The binder covers a broad surface of a bacterial beta-hydroxyacyl-ACP dehydratase: a strand with backbone available for hydrogen bonding, a hydrophobic helical patch beside it, and loops rich in aromatic residues.

Target sequence: MMKPFMQQISQLSGAADRLTASASVPADSIWYSGHFPGTPLLPGIAILALVKEAISEAELREGKQVVMTGVGRVRFRLPVRPDDRMVIEIAREKKGAGFAYGFSVFLSEELACTGVLAARVVAR

Starting minibinder, 77 residues: DDFGPDDELPAVFRLVETLKEKLEAGDKESIIAQKTEAAKDDPGSLYGQIIHYVLANINNKEKALSRLEHVERLFRN

A model of the two together, with the target as the first chain:
């Protein structure tokens, strides 16, 4: 994943233990190339990349680096179209030596994607 | 493995390796069969989404392999 994804997150508020991000992916993004002809849809992997970038940025603002160690319970419920505004809600819980980041992605207050990212967080 | 049996990462890495091998061998029919099977089983799953993302450009081998690299880098940093 390339750094350009932070350019698609328009707002990031809150602390690393509870944060909200807003994001959209414009129609000319290469994410839609061939995905799918006549019906452009944002790939689920792009949604996960945005979630991971939001977590990483929030932890970086607190002087920490994120090392992802697991992913689970990922569900994609609604298609995301070009320019749709995603609202990403993330809550961090301690889990063993690291953290679990529960995330929910909303389109107009409807749940489009959920899951959990696990990570260790280390000081920079 | 932070989720034990619920951790999807080991399956994701195995899938990435499988798709790389089939794309490099030119085994498009096997990859299409795998995509069809994923769509039947669980269209909302991470596994299925990875297959569809990679195979969106199956006629461009270099682009499909680049997408596999993106999937792998998402999960490894």

The binder's N-terminal segment lies along the target strand around Val71, while its third and fourth helices cover target Ile45, Leu48 and nearby loops. All structures and effects on binding are computed by a model rather than measured. Each design is made from, and compared with, the best so far, called the incumbent.

## Design 1

Together, p.Asp6Ile, p.Glu8Arg and p.Leu74Tyr are predicted to destabilize the complex severely. Arginine loses the glutamate's hydrogen bonds to the backbone of target Val71, Arg73 and Val74. Tyrosine leaves the leucine's site on target Ile45, Leu48 and Ala49 for Met2, Phe5 and Glu53. The whole binder shifts, making blame hard to assign.

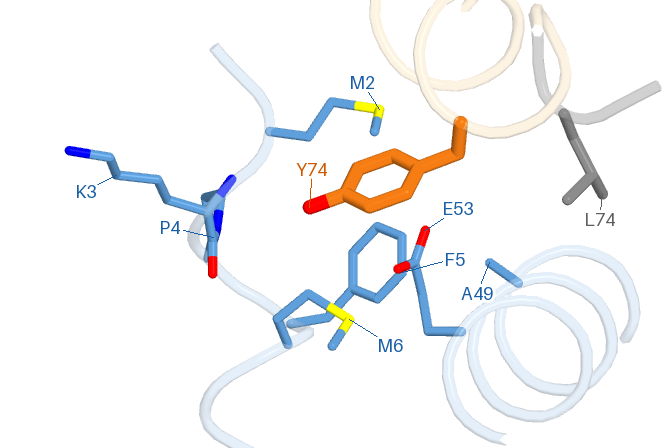
The p.Leu74Tyr edit near target Met2, Phe5 and Glu53, with the old side chain gray, the new orange and target residues blue. Dashes in these pictures mark polar contacts in a single prediction; the discussion ignores those that don't recur across predictions.

## Design 2

The pair p.Arg67Leu and p.Leu74Met, both in helix 4, is predicted to be damaging. Methionine keeps the leucine's packing partners but loses its backbone hydrogen bond to target Lys52. Binder position 67 trades hydrogen bonds to the backbone of target Ile30 and Ser33 for nonpolar contact with Trp31 and Ile45, possibly a poor exchange.

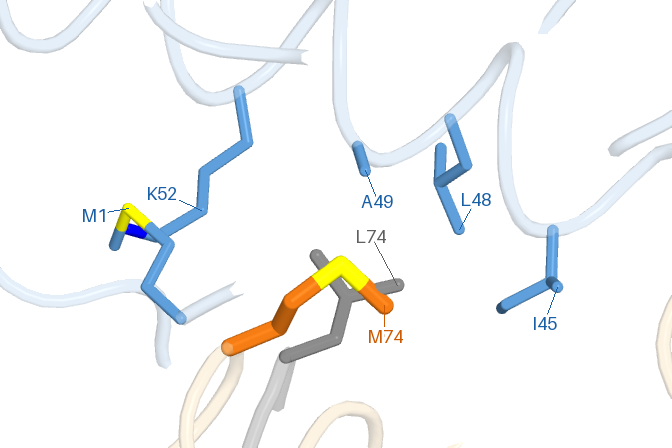
The p.Leu74Met edit beside target Ile45, Leu48, Ala49 and Lys52.

## Design 3

Combining p.Leu9Tyr with p.Leu74Ile is predicted to destabilize the complex. The tyrosine in helix 1 reaches further, to target Met68 and Thr69, but isoleucine gives up target Ile45 and Leu48. Branching close to the backbone may fit this patch poorly.

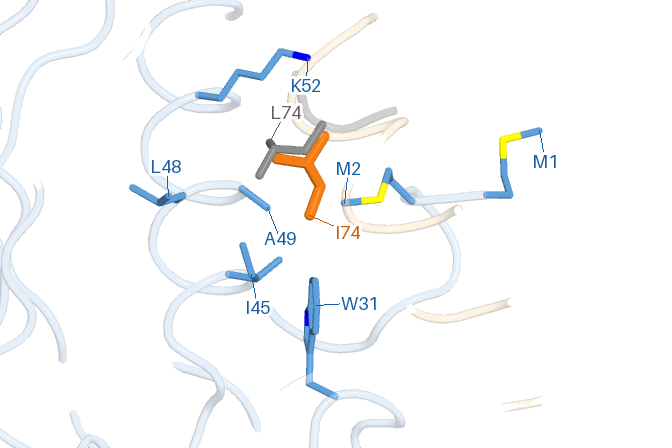
Target Ile45, Leu48 and Ala49 around p.Leu74Ile.

## Design 4

The edits p.Asp2Glu, p.Phe3Leu and p.His70Phe are predicted to stabilize the complex, and all pass into the new incumbent. The longer glutamate forms a hydrogen bond to target Thr69 and a salt bridge with Arg120, while binder Leu3 retains most of the old strand contacts. In helix 4, phenylalanine exchanges the histidine's contact with target Met1 for Phe5, Trp31, Ile45 and Ala49, suitable neighbors for a nonpolar ring.

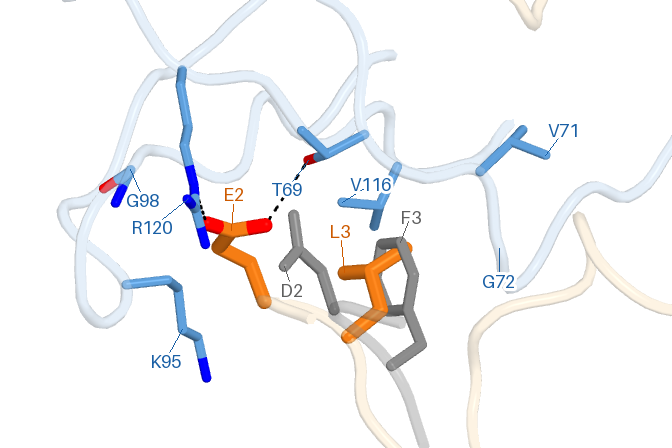
The p.Phe3Leu and p.Asp2Glu edits with target Thr69, Val71, Val116 and Arg120.

## Design 5

The reversion p.Glu2Asp, with p.Ile50Val, is predicted to be tolerated but brings no gain, so the incumbent stays. Aspartate loses the bonds to target Thr69 and Arg120, and valine only grazes target Ile45. This suggests that binder Glu2 was not the main source of the preceding gain.

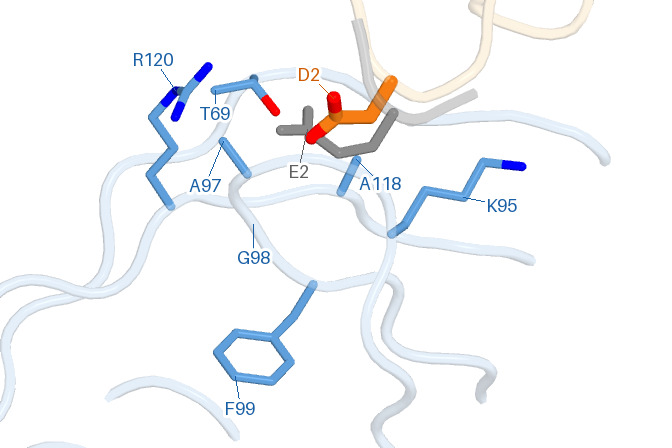
The p.Glu2Asp edit near target Thr69, Lys95 and Arg120.

## Design 6

With p.Asp7Val, p.Leu46Met and p.Ile50Phe, the predicted damage is large. In the incumbent, binder Asp7 bonds to the backbone of target Val71, and the leucine and isoleucine of helix 3 meet target Val71, Val74 and Ile45 between them. The edited binder cannot be placed reliably, so no new contacts explain the result.

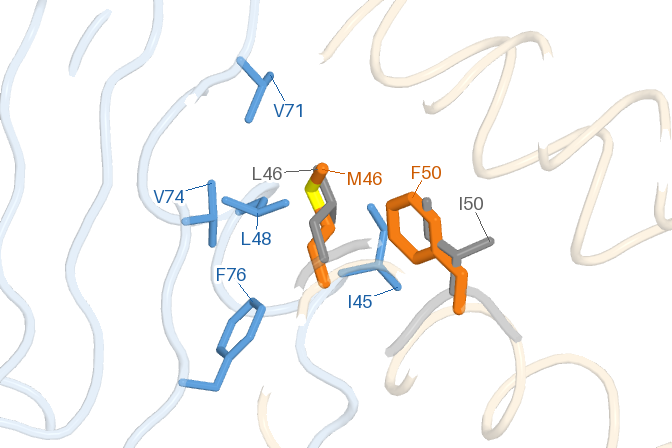
The p.Leu46Met and p.Ile50Phe edits with target Ile45, Val71 and Val74.

## Design 7

Introducing p.Asp42Gln, p.Ser45Ala and p.Leu46Met is predicted to be damaging. Neutral glutamine loses the salt bridge to target Arg75, and the backbone bond between binder Gly44 and target Phe76 also disappears. New nonpolar contacts, from alanine to target Val74 and Phe76 and from methionine to target Leu48, apparently cannot compensate.

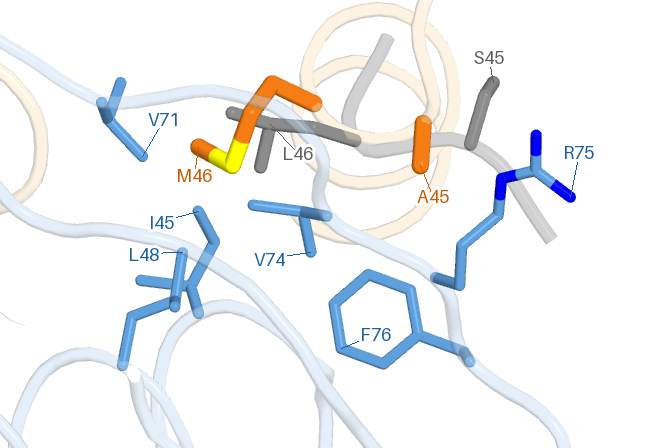
Target Leu48, Val74 and Phe76 beside p.Leu46Met and p.Ser45Ala.

## Design 8

Strong destabilization is predicted for p.Gly44Asn with p.Phe75Asn. Binder Asn44 preserves the loop's backbone bond to target Phe76. In helix 4, however, a ring resting against target Leu48, Met68 and Val71 becomes a small polar group that hardly reaches the target, the likelier cause.

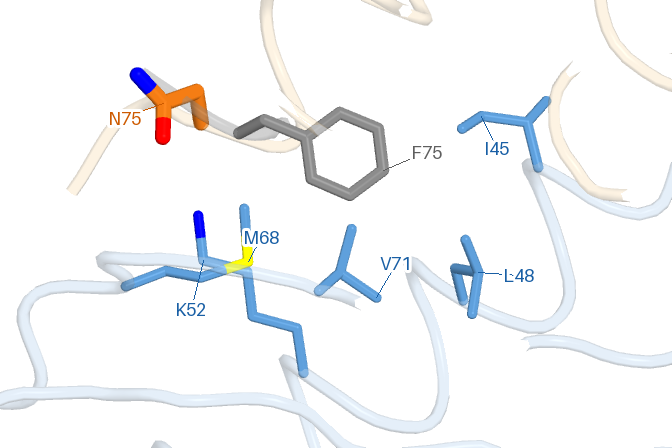
The p.Phe75Asn edit facing target Leu48, Met68 and Val71.

## Design 9

The set p.Leu3Tyr, p.Gly44Met and p.Arg67Leu is predicted to destabilize the complex. Tyrosine loses the leucine's hold on target Gly70 and Val71, and neighboring binder Glu2 loses contacts too. Methionine keeps the backbone bond to target Phe76, while binder Leu67 touches target Trp31 in place of bonding to Ser33. Either site of loss could matter.

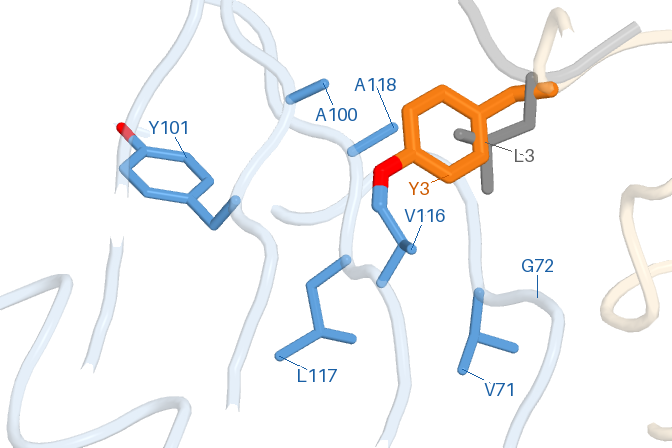
The p.Leu3Tyr edit near target Val71, Val116 and Ala118.

## Design 10

In helix 3, p.His52Met and p.Tyr53Trp are predicted to be advantageous, and this design becomes the incumbent. Methionine settles against target Phe36, which histidine only brushed. Tryptophan keeps the tyrosine's contacts with target Trp31, Pro43 and Ile45, adds His35, and hydrogen-bonds to the Trp31 backbone. Both plausibly complement these aromatic loops, though their contributions cannot be separated.

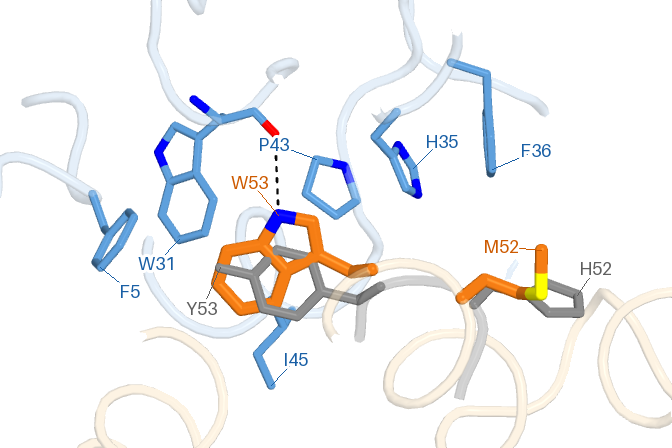
The p.Tyr53Trp and p.His52Met edits among target Trp31, His35, Phe36 and Pro43.

## Design 11

Pairing p.Asn57Ile with p.Arg67Val is predicted to be damaging. Isoleucine gains contact with target Gly34, but valine cannot replace the arginine's hydrogen bond to target Ser33. Binder Gln49 and Trp53 also lose their bonds to the target backbone, suggesting a wider disturbance.

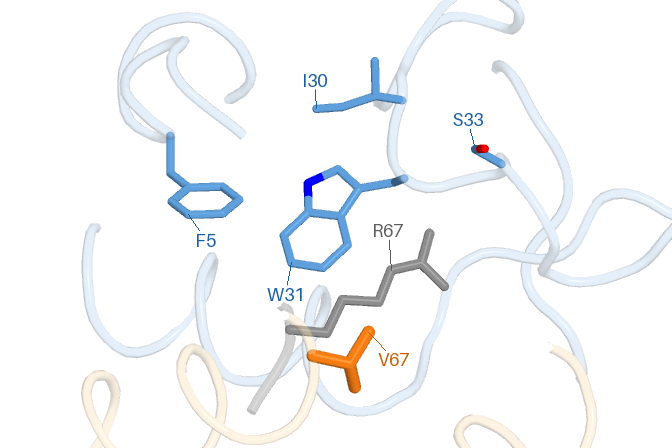
Target Ile30, Trp31 and Ser33 near p.Arg67Val.

## Design 12

The edits p.Asp7Asn and p.Phe75Leu are predicted to be neutral and are not kept. Asparagine adds a bond to the backbone of target Thr69, and leucine contacts target Met68 instead of Ile45 and Val71. Set beside design 8, this suggests that binder position 75 needs hydrophobicity more than a ring.

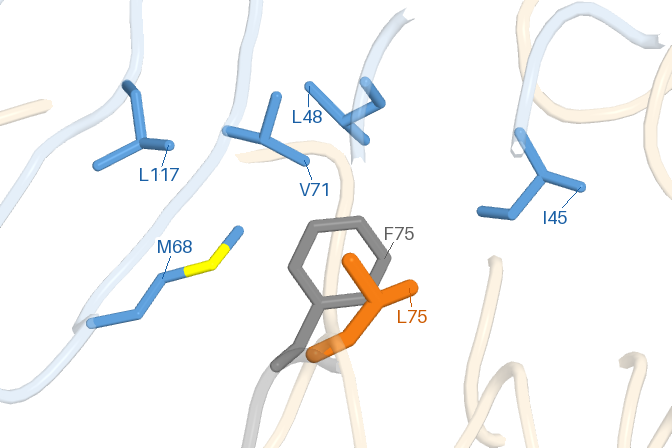
The p.Phe75Leu edit with target Ile45, Met68 and Val71.

## Design 13

A less stable complex is predicted for p.Glu2Tyr, p.Ala56Gln and p.Phe70Ile. Tyrosine drops the polar links to target Thr69 and Arg120, and glutamine swaps target His35 for Phe36. Isoleucine retains target Trp31 but not Phe5 or Ala49. Since losing those polar links was tolerated in design 5, the missing ring is a reasonable suspect.

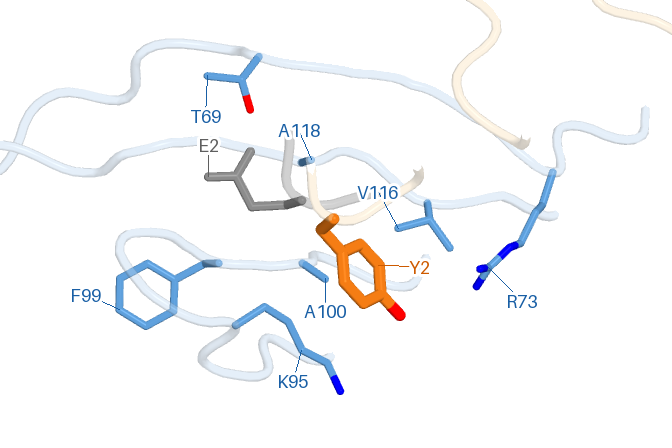
The p.Glu2Tyr edit beside target Thr69, Lys95 and Ala100.

## Design 14

Together, p.Glu8Trp and p.Ser66Glu are predicted to be damaging. Tryptophan lies against target Arg73 and Val74 without the glutamate's hydrogen bonds, and binder Asp42 loses its salt bridge to target Arg75. The bulky ring may disturb this region, outweighing a new bond from binder Glu66 to target Met1.

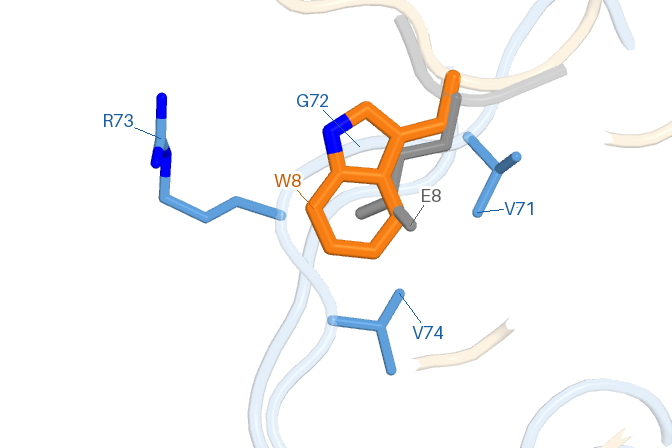
The p.Glu8Trp edit along target Val71 to Val74.

## Design 15

The combination of p.Asp7Asn and p.Leu9Ile is predicted to be tolerated, leaving the incumbent in place. Asparagine again adds a bond to target Thr69, while isoleucine keeps target Gly70 but loses Val71. These small changes may offset each other.

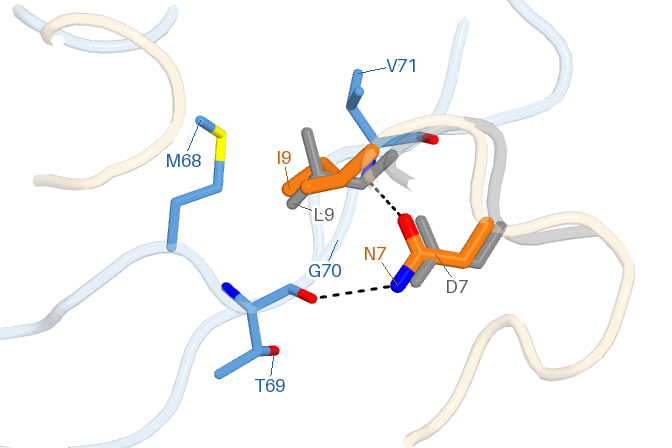
Target Met68 to Val71 alongside p.Leu9Ile and p.Asp7Asn.

## Design 16

Essentially no change in stability is predicted for p.Asp7Asn with p.Ser30Gly, and neither is carried forward. Binder position 30, in helix 2, has no lasting target contact before or after. The asparagine's extra bond to target Thr69 therefore seems worth little.

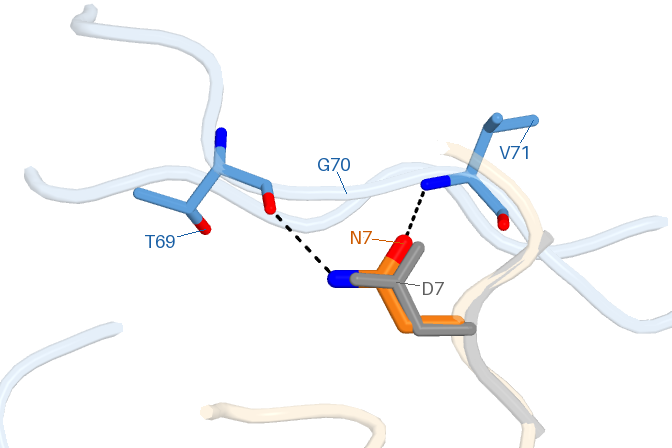
The p.Asp7Asn edit near target Thr69, Gly70 and Val71.

## Design 17

Shortening side chains through p.Asp6Gly and p.Glu8Asp is predicted to be tolerated, and the incumbent stands. Glycine loses the salt bridge to target Arg73. Aspartate loses the bonds to target Arg73 and Val74 but keeps its backbone pairing with Val71, so those side-chain bonds appear dispensable.

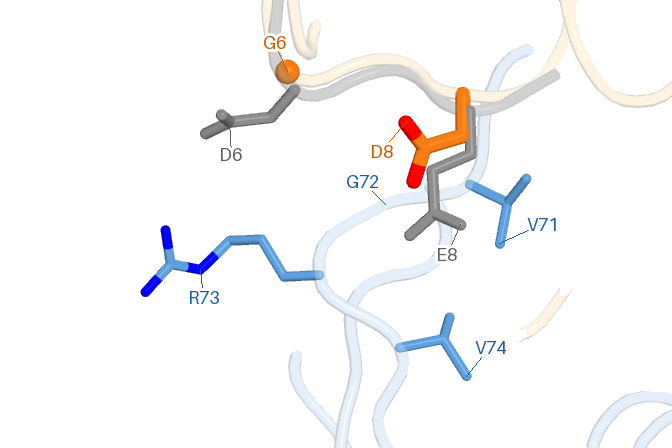
The p.Glu8Asp and p.Asp6Gly edits beside target Val71 to Val74.

## Design 18

The edits p.Glu8Asp, p.Leu9Tyr and p.Leu74Val are predicted to destabilize the complex. Aspartate behaves as in design 17, and valine still touches target Ile45 and Ala49. Tyrosine leaves target Val71 for Met68 and Thr69, while binder Glu2 loses its bonds to target Thr69 and Arg120. The contacts do not single out a cause.

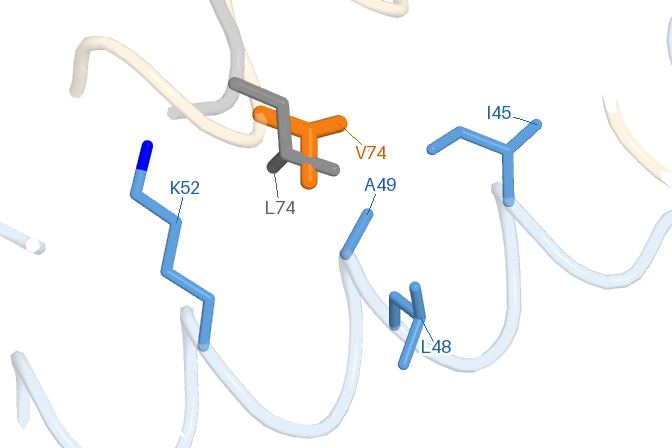
Target Ile45, Leu48, Ala49 and Lys52 around p.Leu74Val.

## What this target wants

The best overall is design 10, which carries p.Asp2Glu, p.Phe3Leu, p.His52Met, p.Tyr53Trp and p.His70Phe and is predicted to form a more stable complex than the starting binder.

Final sequence: DELGPDDELPAVFRLVETLKEKLEAGDKESIIAQKTEAAKDDPGSLYGQIIMWVLANINNKEKALSRLEFVERLFRN

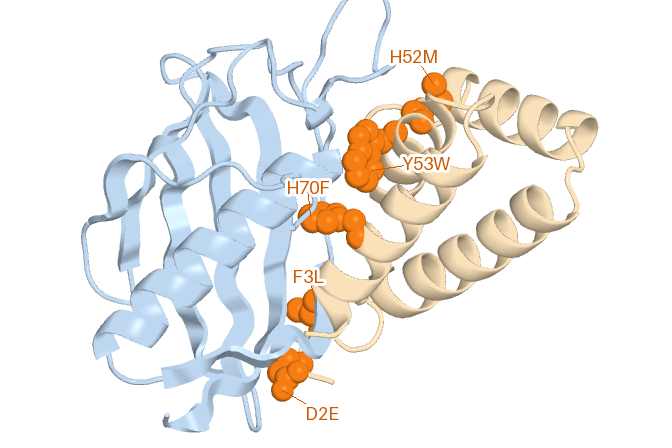
The final complex, target pale blue and binder pale orange, with side chains that differ from the start as orange spheres.

The predictions favor nonpolar coverage of the target's aromatic loops and helical patch: binder Met52, Trp53 and Phe70, with leucine at 46 and 74 and phenylalanine or leucine at 75. Around these, they favor keeping binder Asp42 opposite target Arg75 and binder Arg67 bonded to target Ser33. Every design that replaces binder Leu46, Arg67 or Leu74 fares worse, although always in company with other edits.

Along the target strand, the predictions favor aliphatic side chains at binder positions 3 and 9, aspartate or asparagine at 7, and an acidic residue at 8 whose backbone pairs with target Val71. The salt bridges from binder positions 2 and 6 look optional. With the same caution about combined edits, the predictions argue against tyrosine at binder position 3 or 9, arginine or tryptophan at 8, replacing Gly44, and a small polar residue at 75.